A loop tyrosine, the lone aromatic residue of the site, marked where the light chain of an antibody Fv met its target, a WYL domain-containing protein from Methanobacterium. All structures and outcomes here came from a predictive model, and real binding may differ.

Target sequence: MKNVICSAIQSKKMIKFNYEDSARVAEPYCYGESKTGNEFLRAFQVKGKSKSGKPVGWKLFRASKIKSVAVTDKYFVIGHHYSKEPVIKNSHCCIKL

Starting Fv: VH: EVQLVQSGGGLVQPGRSLRLSCTASGFTFSSYGMSWVRQAPGKGLEWVGFIRSKFEGGTTEYAASVKGRFTISRDDSKSIAYLQMNSLKTEDTAVYYCTRGITKLDYWGQGTLVTVSS VL: DVVMTQSPLSLPVTPGEPASISCRSSQSLLKSDVLNYLDWYLQKPGQSPQLLIYLASNRESGVPDRFSGSGSGTDFTLKISRVEAEDVGVYYCMQHVQGFPYTFGPGTKVDIK

The two are predicted to dock like this:
């Protein structure tokens, strides 16, 4: 998981994955651990389901719920609205601005 | 450490077939597309084709010079990519490289020489 | 297909001096996302190619900072600020603007004078 997501972050490539039984496409920005050691992905979702009714936007994904991840052939441009995710205390990899 | 180890080359007559293998280690193979690039002796690099991750449907694309004769496949359980080369021509003589990725080719195998000669 | 050209095709260098390689494409490699779909590879003698620069100007991890890429549209440049002996080899540009096919330039052979 970590190595795939970090490769995509470093290359600025979109990822495709299943989350809570639905497909998502997202721009990955930061992957790391919370204070309790749980792993999270901070990403901008561009396609897929949303419980809030806003399927496009910033999301925080729990790594344990991410399945079938693929590094796509599509690049993304770094967005100006990216902000640090306070839940992620120890990053494994984050996008370099 | 990402590694791509290639096998299956050799000398073959025109019209015959060969299958090249590319065994991956050090990364989650099923999460990546794979590409093939060739280099004729003393010449430059030529893109051959790619295969997407199965999570993206495992679709393939080919250069016009090989389309219909070459087939790229993958076995995710064994972490192997294949290049099946049918109806080989002398102009297919080259070192064949497998690479990780589709657009960004960040890791390359050692290359396998295929010689097509009567 | 997008035709790629490089100049010079052969570049003799002296260690410690700068070097510059040009790559040109028959079509613009700049897409609406404002990215230039041009990568640079180095093939050292007897080795497989290695990625140096992706999307015109992004250095791949582990590539020394003496390598830099620039340009946009149809004209691109790879610069080596201070050539080292280990930089000898053939440099290829590659375009991937249309999803496929991908095309490489003819290569620039960099060698010590």
């Amino acid at each position: 998981m970590k190595n795939v997501i970090c490769s995509a972050i470093q290359s600025k490539k979109m990822i495709k994955f299943n989350y809570e039984d639905s497909a998502r496409v997202a721009e990955p920005y930061c992957y790391g651990e919370s204070k309790t050691g749980n792993e999270f992905l901070r990403a901008f979702q561009v396609k897929g389901k949303s419980k809030s009714g806003k399927p496009v936007g910033w999301k925080l994904f729990r790594a344990s719920k991410i399945k079938s991840v693929a590094v796509t052939d599509k690049y993304f441009v770094i967005g100006h609205h990216y902000s640090k995710e306070p839940v992620i205390k120890n990053s494994h990899c984050c996008i370099k601005l | 450490e990402v590694q791509l180890v290639q096998s299956g080359g050799g000398l073959v007559q025109p019209g015959r077939s060969l299958r090249l293998s590319c065994t991956a280690s050090g990364f989650t193979f099923s999460s990546y597309g794979m590409s093939w690039v060739r280099q004729a002796p003393g010449k430059g690099l030529e893109w051959v084709g790619f295969i997407r991750s199965k999570f993206e449907g495992g679709t393939t694309e080919y250069a016009a010079s090989v389309k219909g004769r070459f087939t790229i496949s993958r076995d995710d359980s064994k972490s192997i990519a294949y290049l099946q080369m049918n109806s080989l021509k002398t102009e297919d003589t080259a070192v064949y490289y497998c690479t990780r990725g589709i657009t960004k080719l960040d890791y390359w195998g050692q290359g396998t020489l295929v010689t097509v000669s009567s | 297909d997008v035709v790629m050209t490089q100049s010079p095709l052969s570049l003799p260098v002296t260690p410690g001096e700068p070097a510059s390689i040009s790559c040109r494409s028959s079509q613009s490699l700049l897409k609406s996302d404002v990215l230039n779909y041009l990568d640079w590879y180095l093939q050292k003698p007897g080795q497989s190619p290695q990625l140096l620069i992706y999307l015109a100007s992004n250095r791949e991890s582990g590539v020394p900072d003496r390598f830099s890429g620039s340009g946009s549209g149809t004209d691109f440049t790879l610069k080596i600020s201070r050539v080292e002996a280990e930089d000898v080899g053939v440099y290829y540009c590659m375009q991937h603007v249309q999803g496929f096919p991908y095309t490489f330039g003819p290569g620039t052979k960099v060698d010590i004078k």

Numbering is sequential along each chain, and residues without a heavy-chain or light-chain label belong to the target. In the starting design, the first baseline, the light chain gathered around that tyrosine, Y75, and reached V77, Q10 and S11. The heavy chain covered the loop from S68 to D73, the helical residues V4, S7 and S11, and the lysines K13 and K16.

## Candidate 1

Changing heavy-chain R to K at position 52 and light-chain L to F at position 55 was predicted to be very harmful. The arginine had formed a salt bridge with D73, and the leucine had rested against Y75. Lysine's shorter reach or phenylalanine's bulk may have been responsible, but no reliable complex emerged to show which.

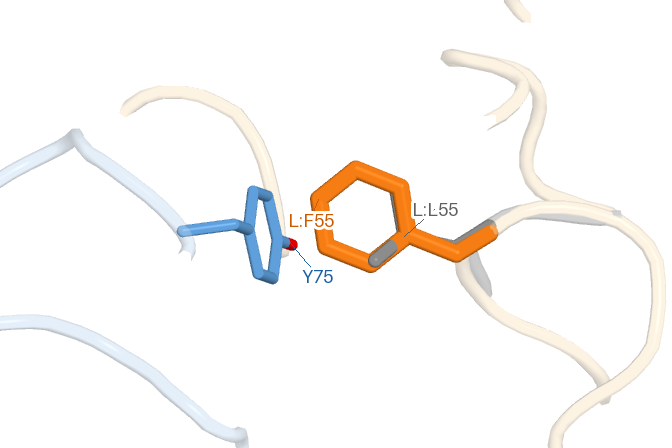
Light-chain L to F at position 55 is overlaid on the baseline pose near Y75, with the old side chain gray, the new one orange and the target blue. Throughout, dashed lines are the polar contacts of just the one model drawn; the discussion ignores those that don't recur across predictions.

## Candidate 2

Heavy-chain Y to L at position 32, with light-chain L to P at position 55, was far inferior by the score. The tyrosine had hydrogen-bonded to S7 and leaned on V71. Leucine could not supply that bond, and proline may have distorted the loop facing Y75. New contacts were uncertain.

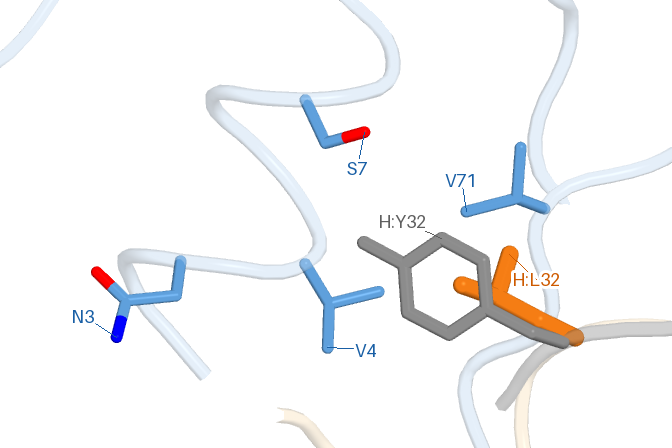
Heavy-chain Y to L at position 32 is overlaid near V4, S7 and V71.

## Candidate 3

Two heavy-chain changes, Y to F at position 32 and S to G at position 53, were predicted to do great harm together. Phenylalanine kept the ring but lacked a hydroxyl for S7. The serine had only grazed A70, so any cost of glycine may have come from added flexibility. The Fv could not be placed reliably.

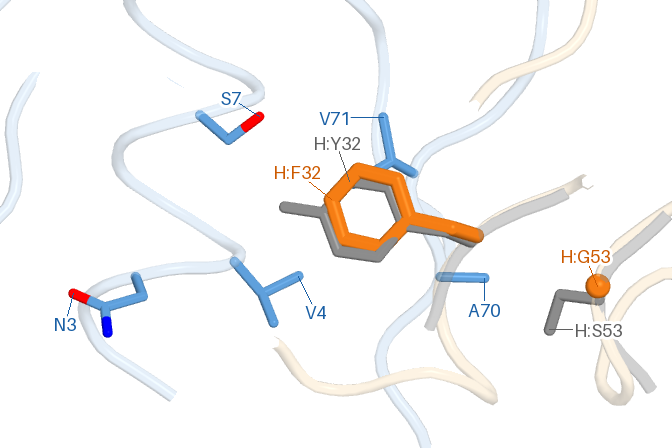
Heavy-chain Y to F at position 32 and S to G at position 53 are overlaid near S7, A70 and V71.

## Candidate 4

With heavy-chain F to S at position 55 and T to R at position 103, the score was far inferior. The phenylalanine had covered S68 and A70, and the threonine had hydrogen-bonded to K13. Serine offered less packing surface, and arginine may have repelled the lysine, though no dependable pose confirmed this.

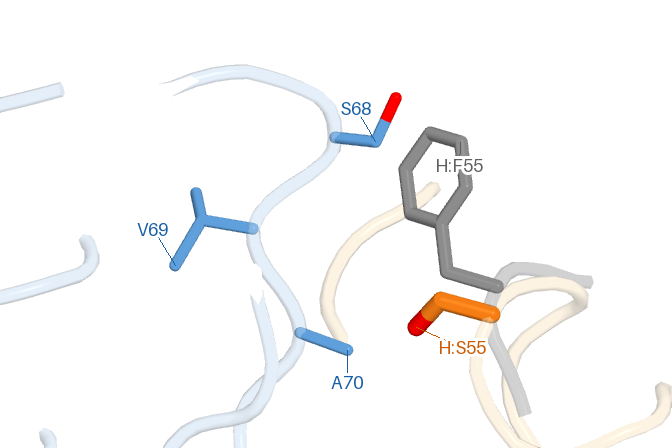
Heavy-chain F to S at position 55 is overlaid beside S68, V69 and A70.

## Candidate 5

Heavy-chain Y to E at position 32 and I to R at position 102 were jointly predicted to be very harmful. Charged groups replaced side chains that had packed against V71 and D73, respectively. Arginine might in principle have paired with D73, but the complex was too uncertain to show it.

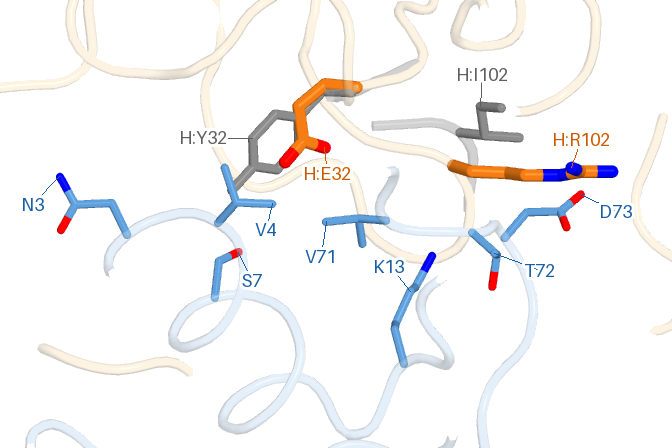
Heavy-chain Y to E at position 32 and I to R at position 102 are overlaid near S7, K13, V71 and D73.

## Candidate 6

Pairing heavy-chain K to M at position 104 with light-chain L to V at position 35 gave a far inferior score. Methionine lacked the amine for the lysine's hydrogen bond to S11, and valine may have fallen short of V77, which the leucine had touched. No trustworthy pose resulted.

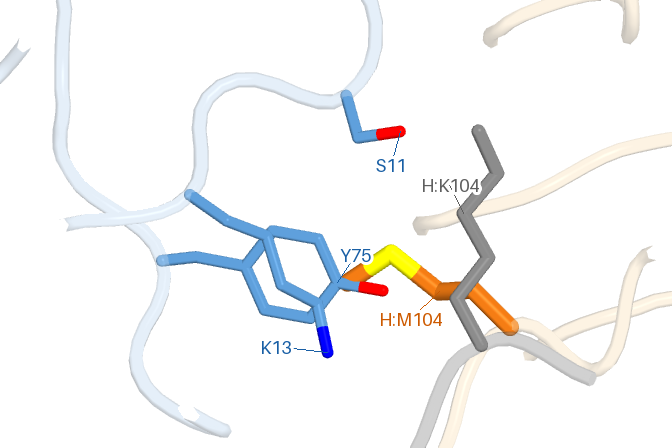
Heavy-chain K to M at position 104 is overlaid near S11, K13 and Y75.

## Candidate 7

Heavy-chain Y to L at position 32, now with light-chain L to M at position 35, was predicted to be strongly harmful. The old residues had contacted S7, V71 and V77, while new contacts stayed unresolved. Every replacement of heavy-chain Y32 so far had fared badly, suggesting that it mattered, although none came alone.

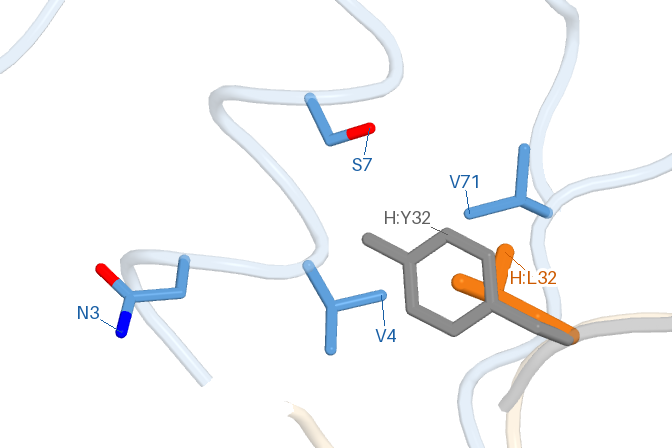
Heavy-chain Y to L at position 32 is overlaid beside N3, V4, S7 and V71.

## Candidate 8

Heavy-chain F to I at position 55, with heavy-chain T to D at position 103, was superior by the score, and both changes entered the baseline. Aspartate turned the hydrogen bond with K13 into a salt bridge. Isoleucine still covered S68 and A70 and also packed against K16, though the backbone hydrogen bond to that lysine disappeared. Elsewhere, light-chain H96 lost its packing against Y75. The new charge pair plausibly outweighed these losses, but its effect was not isolated.

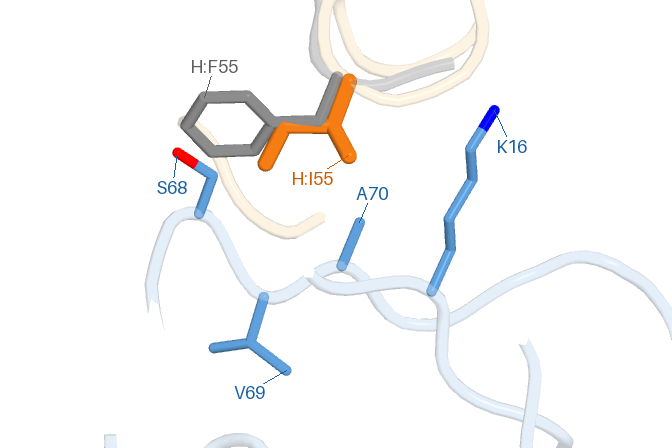
Heavy-chain F to I at position 55 is shown with K16, S68, V69 and A70.

## Candidate 9

Two light-chain changes, L to H at position 55 and H to F at position 96, left the score far inferior to the new baseline's. The leucine had lain against Y75, which the original histidine only brushed. A more polar neighbor may have suited that ring poorly, but the pose was unreliable.

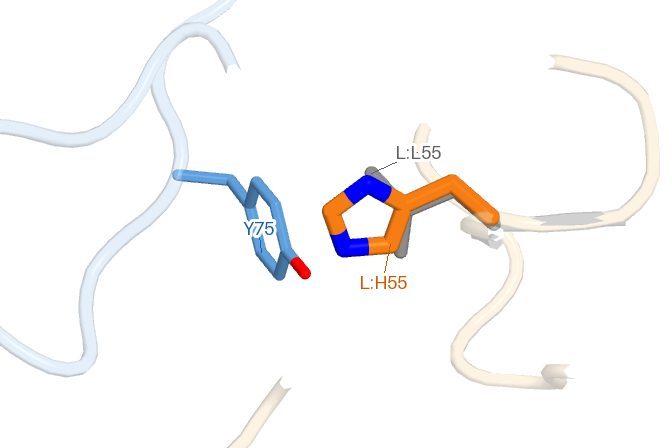
Light-chain L to H at position 55 is overlaid next to Y75.

## Candidate 10

Heavy-chain E to L at position 56 plus light-chain H to I at position 96 was predicted to be very harmful. The glutamate had packed against T72 near the like-charged D73, and the histidine had scarcely met Y75. Removing a repulsion might have helped, so the contacts did not readily explain why no credible complex emerged.

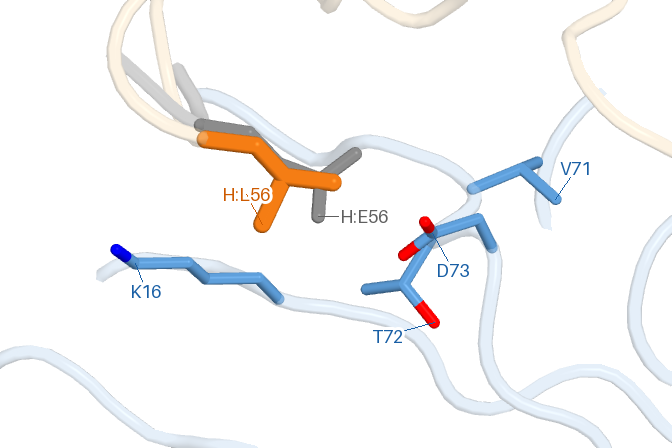
Heavy-chain E to L at position 56 is overlaid near K16, T72 and D73.

## Candidate 11

Reverting heavy-chain D to T at position 103 while changing heavy-chain K to M at position 104 was far inferior by the score. This removed both the charge paired with K13 and the hydrogen-bond donor for S11. Either loss could have left the Fv without a well-defined placement.

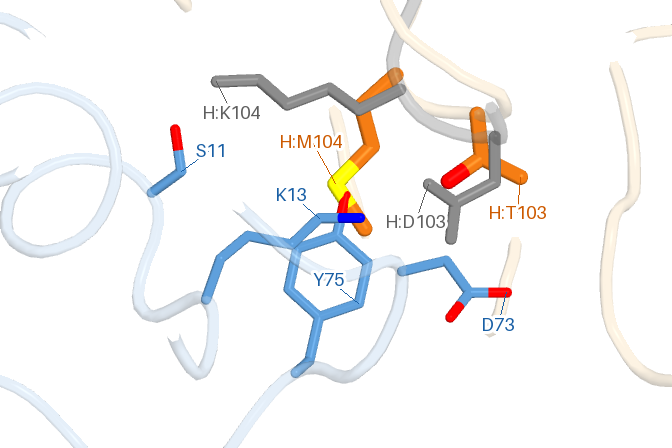
Heavy-chain D to T at position 103 and K to M at position 104 are overlaid near S11 and K13.

## Candidate 12

For heavy-chain D to S at position 103 with light-chain L to V at position 35, the predicted harm was large. Neutral serine could not keep the salt bridge to K13, and valine probably offered V77 less contact. The new arrangement remained uncertain.

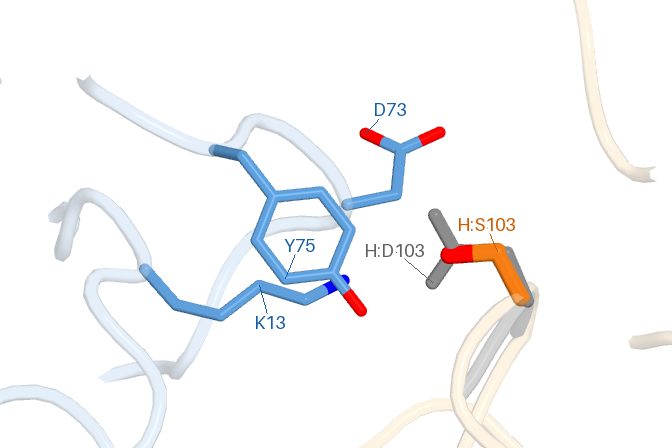
Heavy-chain D to S at position 103 is overlaid near K13, D73 and Y75.

## Candidate 13

Heavy-chain S to W at position 31 and K to D at position 104 produced a far inferior score. The serine had nestled against V4 and hydrogen-bonded to the backbones of V69 and V71, probably leaving little room for tryptophan. Aspartate may also have forfeited the lysine's bond to S11. No convincing pose was found.

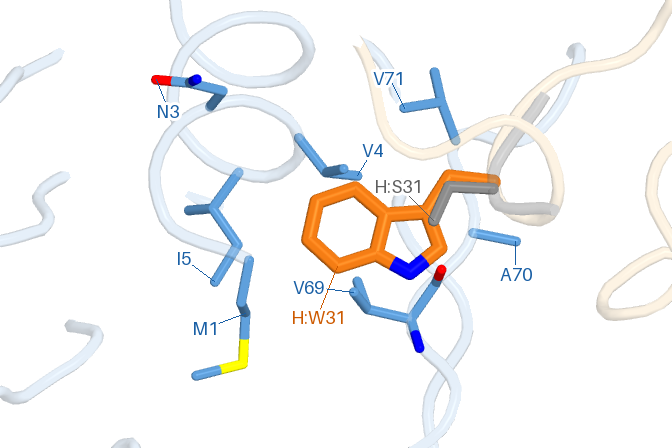
Heavy-chain S to W at position 31 is overlaid among V4, V69, A70 and V71.

## Candidate 14

Together, heavy-chain I to T at position 55 and light-chain D to L at position 33 were predicted to be highly harmful. Smaller, polar threonine may have weakened the packing against K16, S68 and A70. The aspartate had hardly reached V77, and the uncertain complex left its role unexplained.

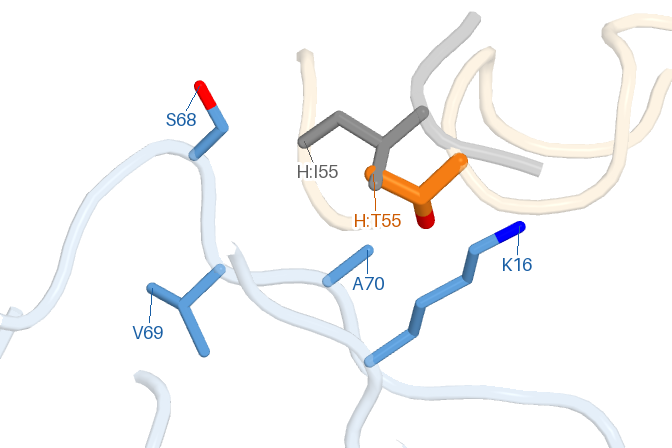
Heavy-chain I to T at position 55 is overlaid beside K16, S68 and A70.

## Candidate 15

Light-chain Y to R at position 54 and L to R at position 55 made the design far inferior by the score. The framework tyrosine had hydrogen-bonded to the Q10 backbone and touched S11, while the leucine met Y75. Adjacent positive charges perhaps suited this patch poorly, although their contacts could not be established.

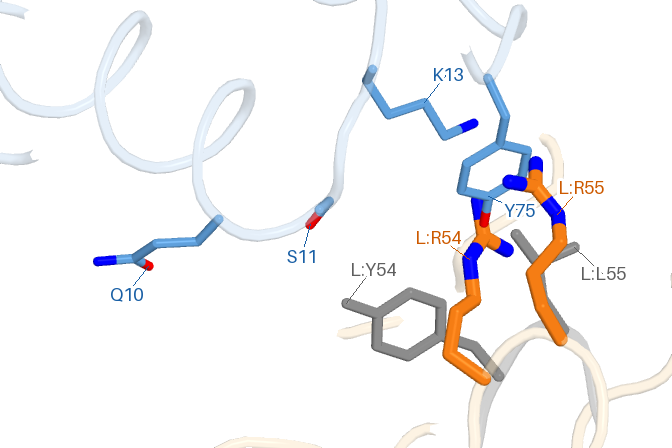
Light-chain Y to R at position 54 and L to R at position 55 are overlaid near Q10, S11, K13 and Y75.

## Candidate 16

Heavy-chain T to M at position 28 and I to F at position 55 were jointly predicted to be helpful, and both were kept. The longer, nonpolar methionine packed against V4, which threonine had only skimmed in the baseline. The restored phenylalanine regained its backbone hydrogen bond to K16 while covering S68 and A70. Either change could have contributed.

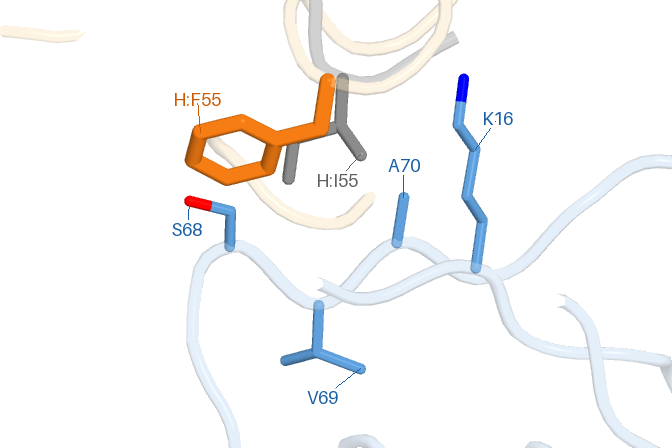
Heavy-chain I to F at position 55 is shown with K16, S68, V69 and A70.

## The resulting design

Candidate 16 was the best overall, far superior to the start by the score and with a confidently predicted interface. Its net changes were heavy-chain T to M at position 28 and T to D at position 103.

Final Fv: VH: EVQLVQSGGGLVQPGRSLRLSCTASGFMFSSYGMSWVRQAPGKGLEWVGFIRSKFEGGTTEYAASVKGRFTISRDDSKSIAYLQMNSLKTEDTAVYYCTRGIDKLDYWGQGTLVTVSS VL: DVVMTQSPLSLPVTPGEPASISCRSSQSLLKSDVLNYLDWYLQKPGQSPQLLIYLASNRESGVPDRFSGSGSGTDFTLKISRVEAEDVGVYYCMQHVQGFPYTFGPGTKVDIK

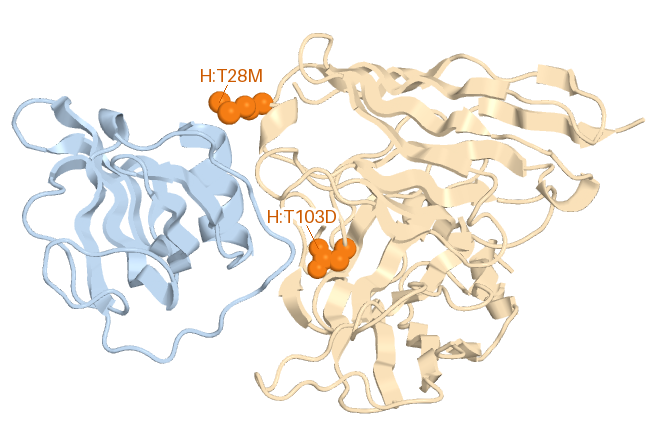
The whole complex is shown with the target pale blue, the Fv pale orange and the side chains that differ from the start as orange spheres.

## What the predictions favored

The predictions favored an acid at heavy-chain position 103 facing K13, a longer nonpolar side chain at heavy-chain position 28 against V4, and a sizeable hydrophobic one at heavy-chain position 55 over S68 and A70. The best model also kept small heavy-chain S31 against the target backbone, heavy-chain Y32 on V71, heavy-chain R52 and I102 at D73, and heavy-chain K104 on S11. Light-chain Y37, Y54 and L55 gave Y75 aromatic and aliphatic neighbors, while light-chain L35 covered V77.

Disfavored candidates put bulk at heavy-chain position 31, small polar residues at heavy-chain position 55, or charges in place of uncharged packing residues, or removed the partners of K13 and S11. Because every change came in a pair, these preferences remained inferences about individual positions.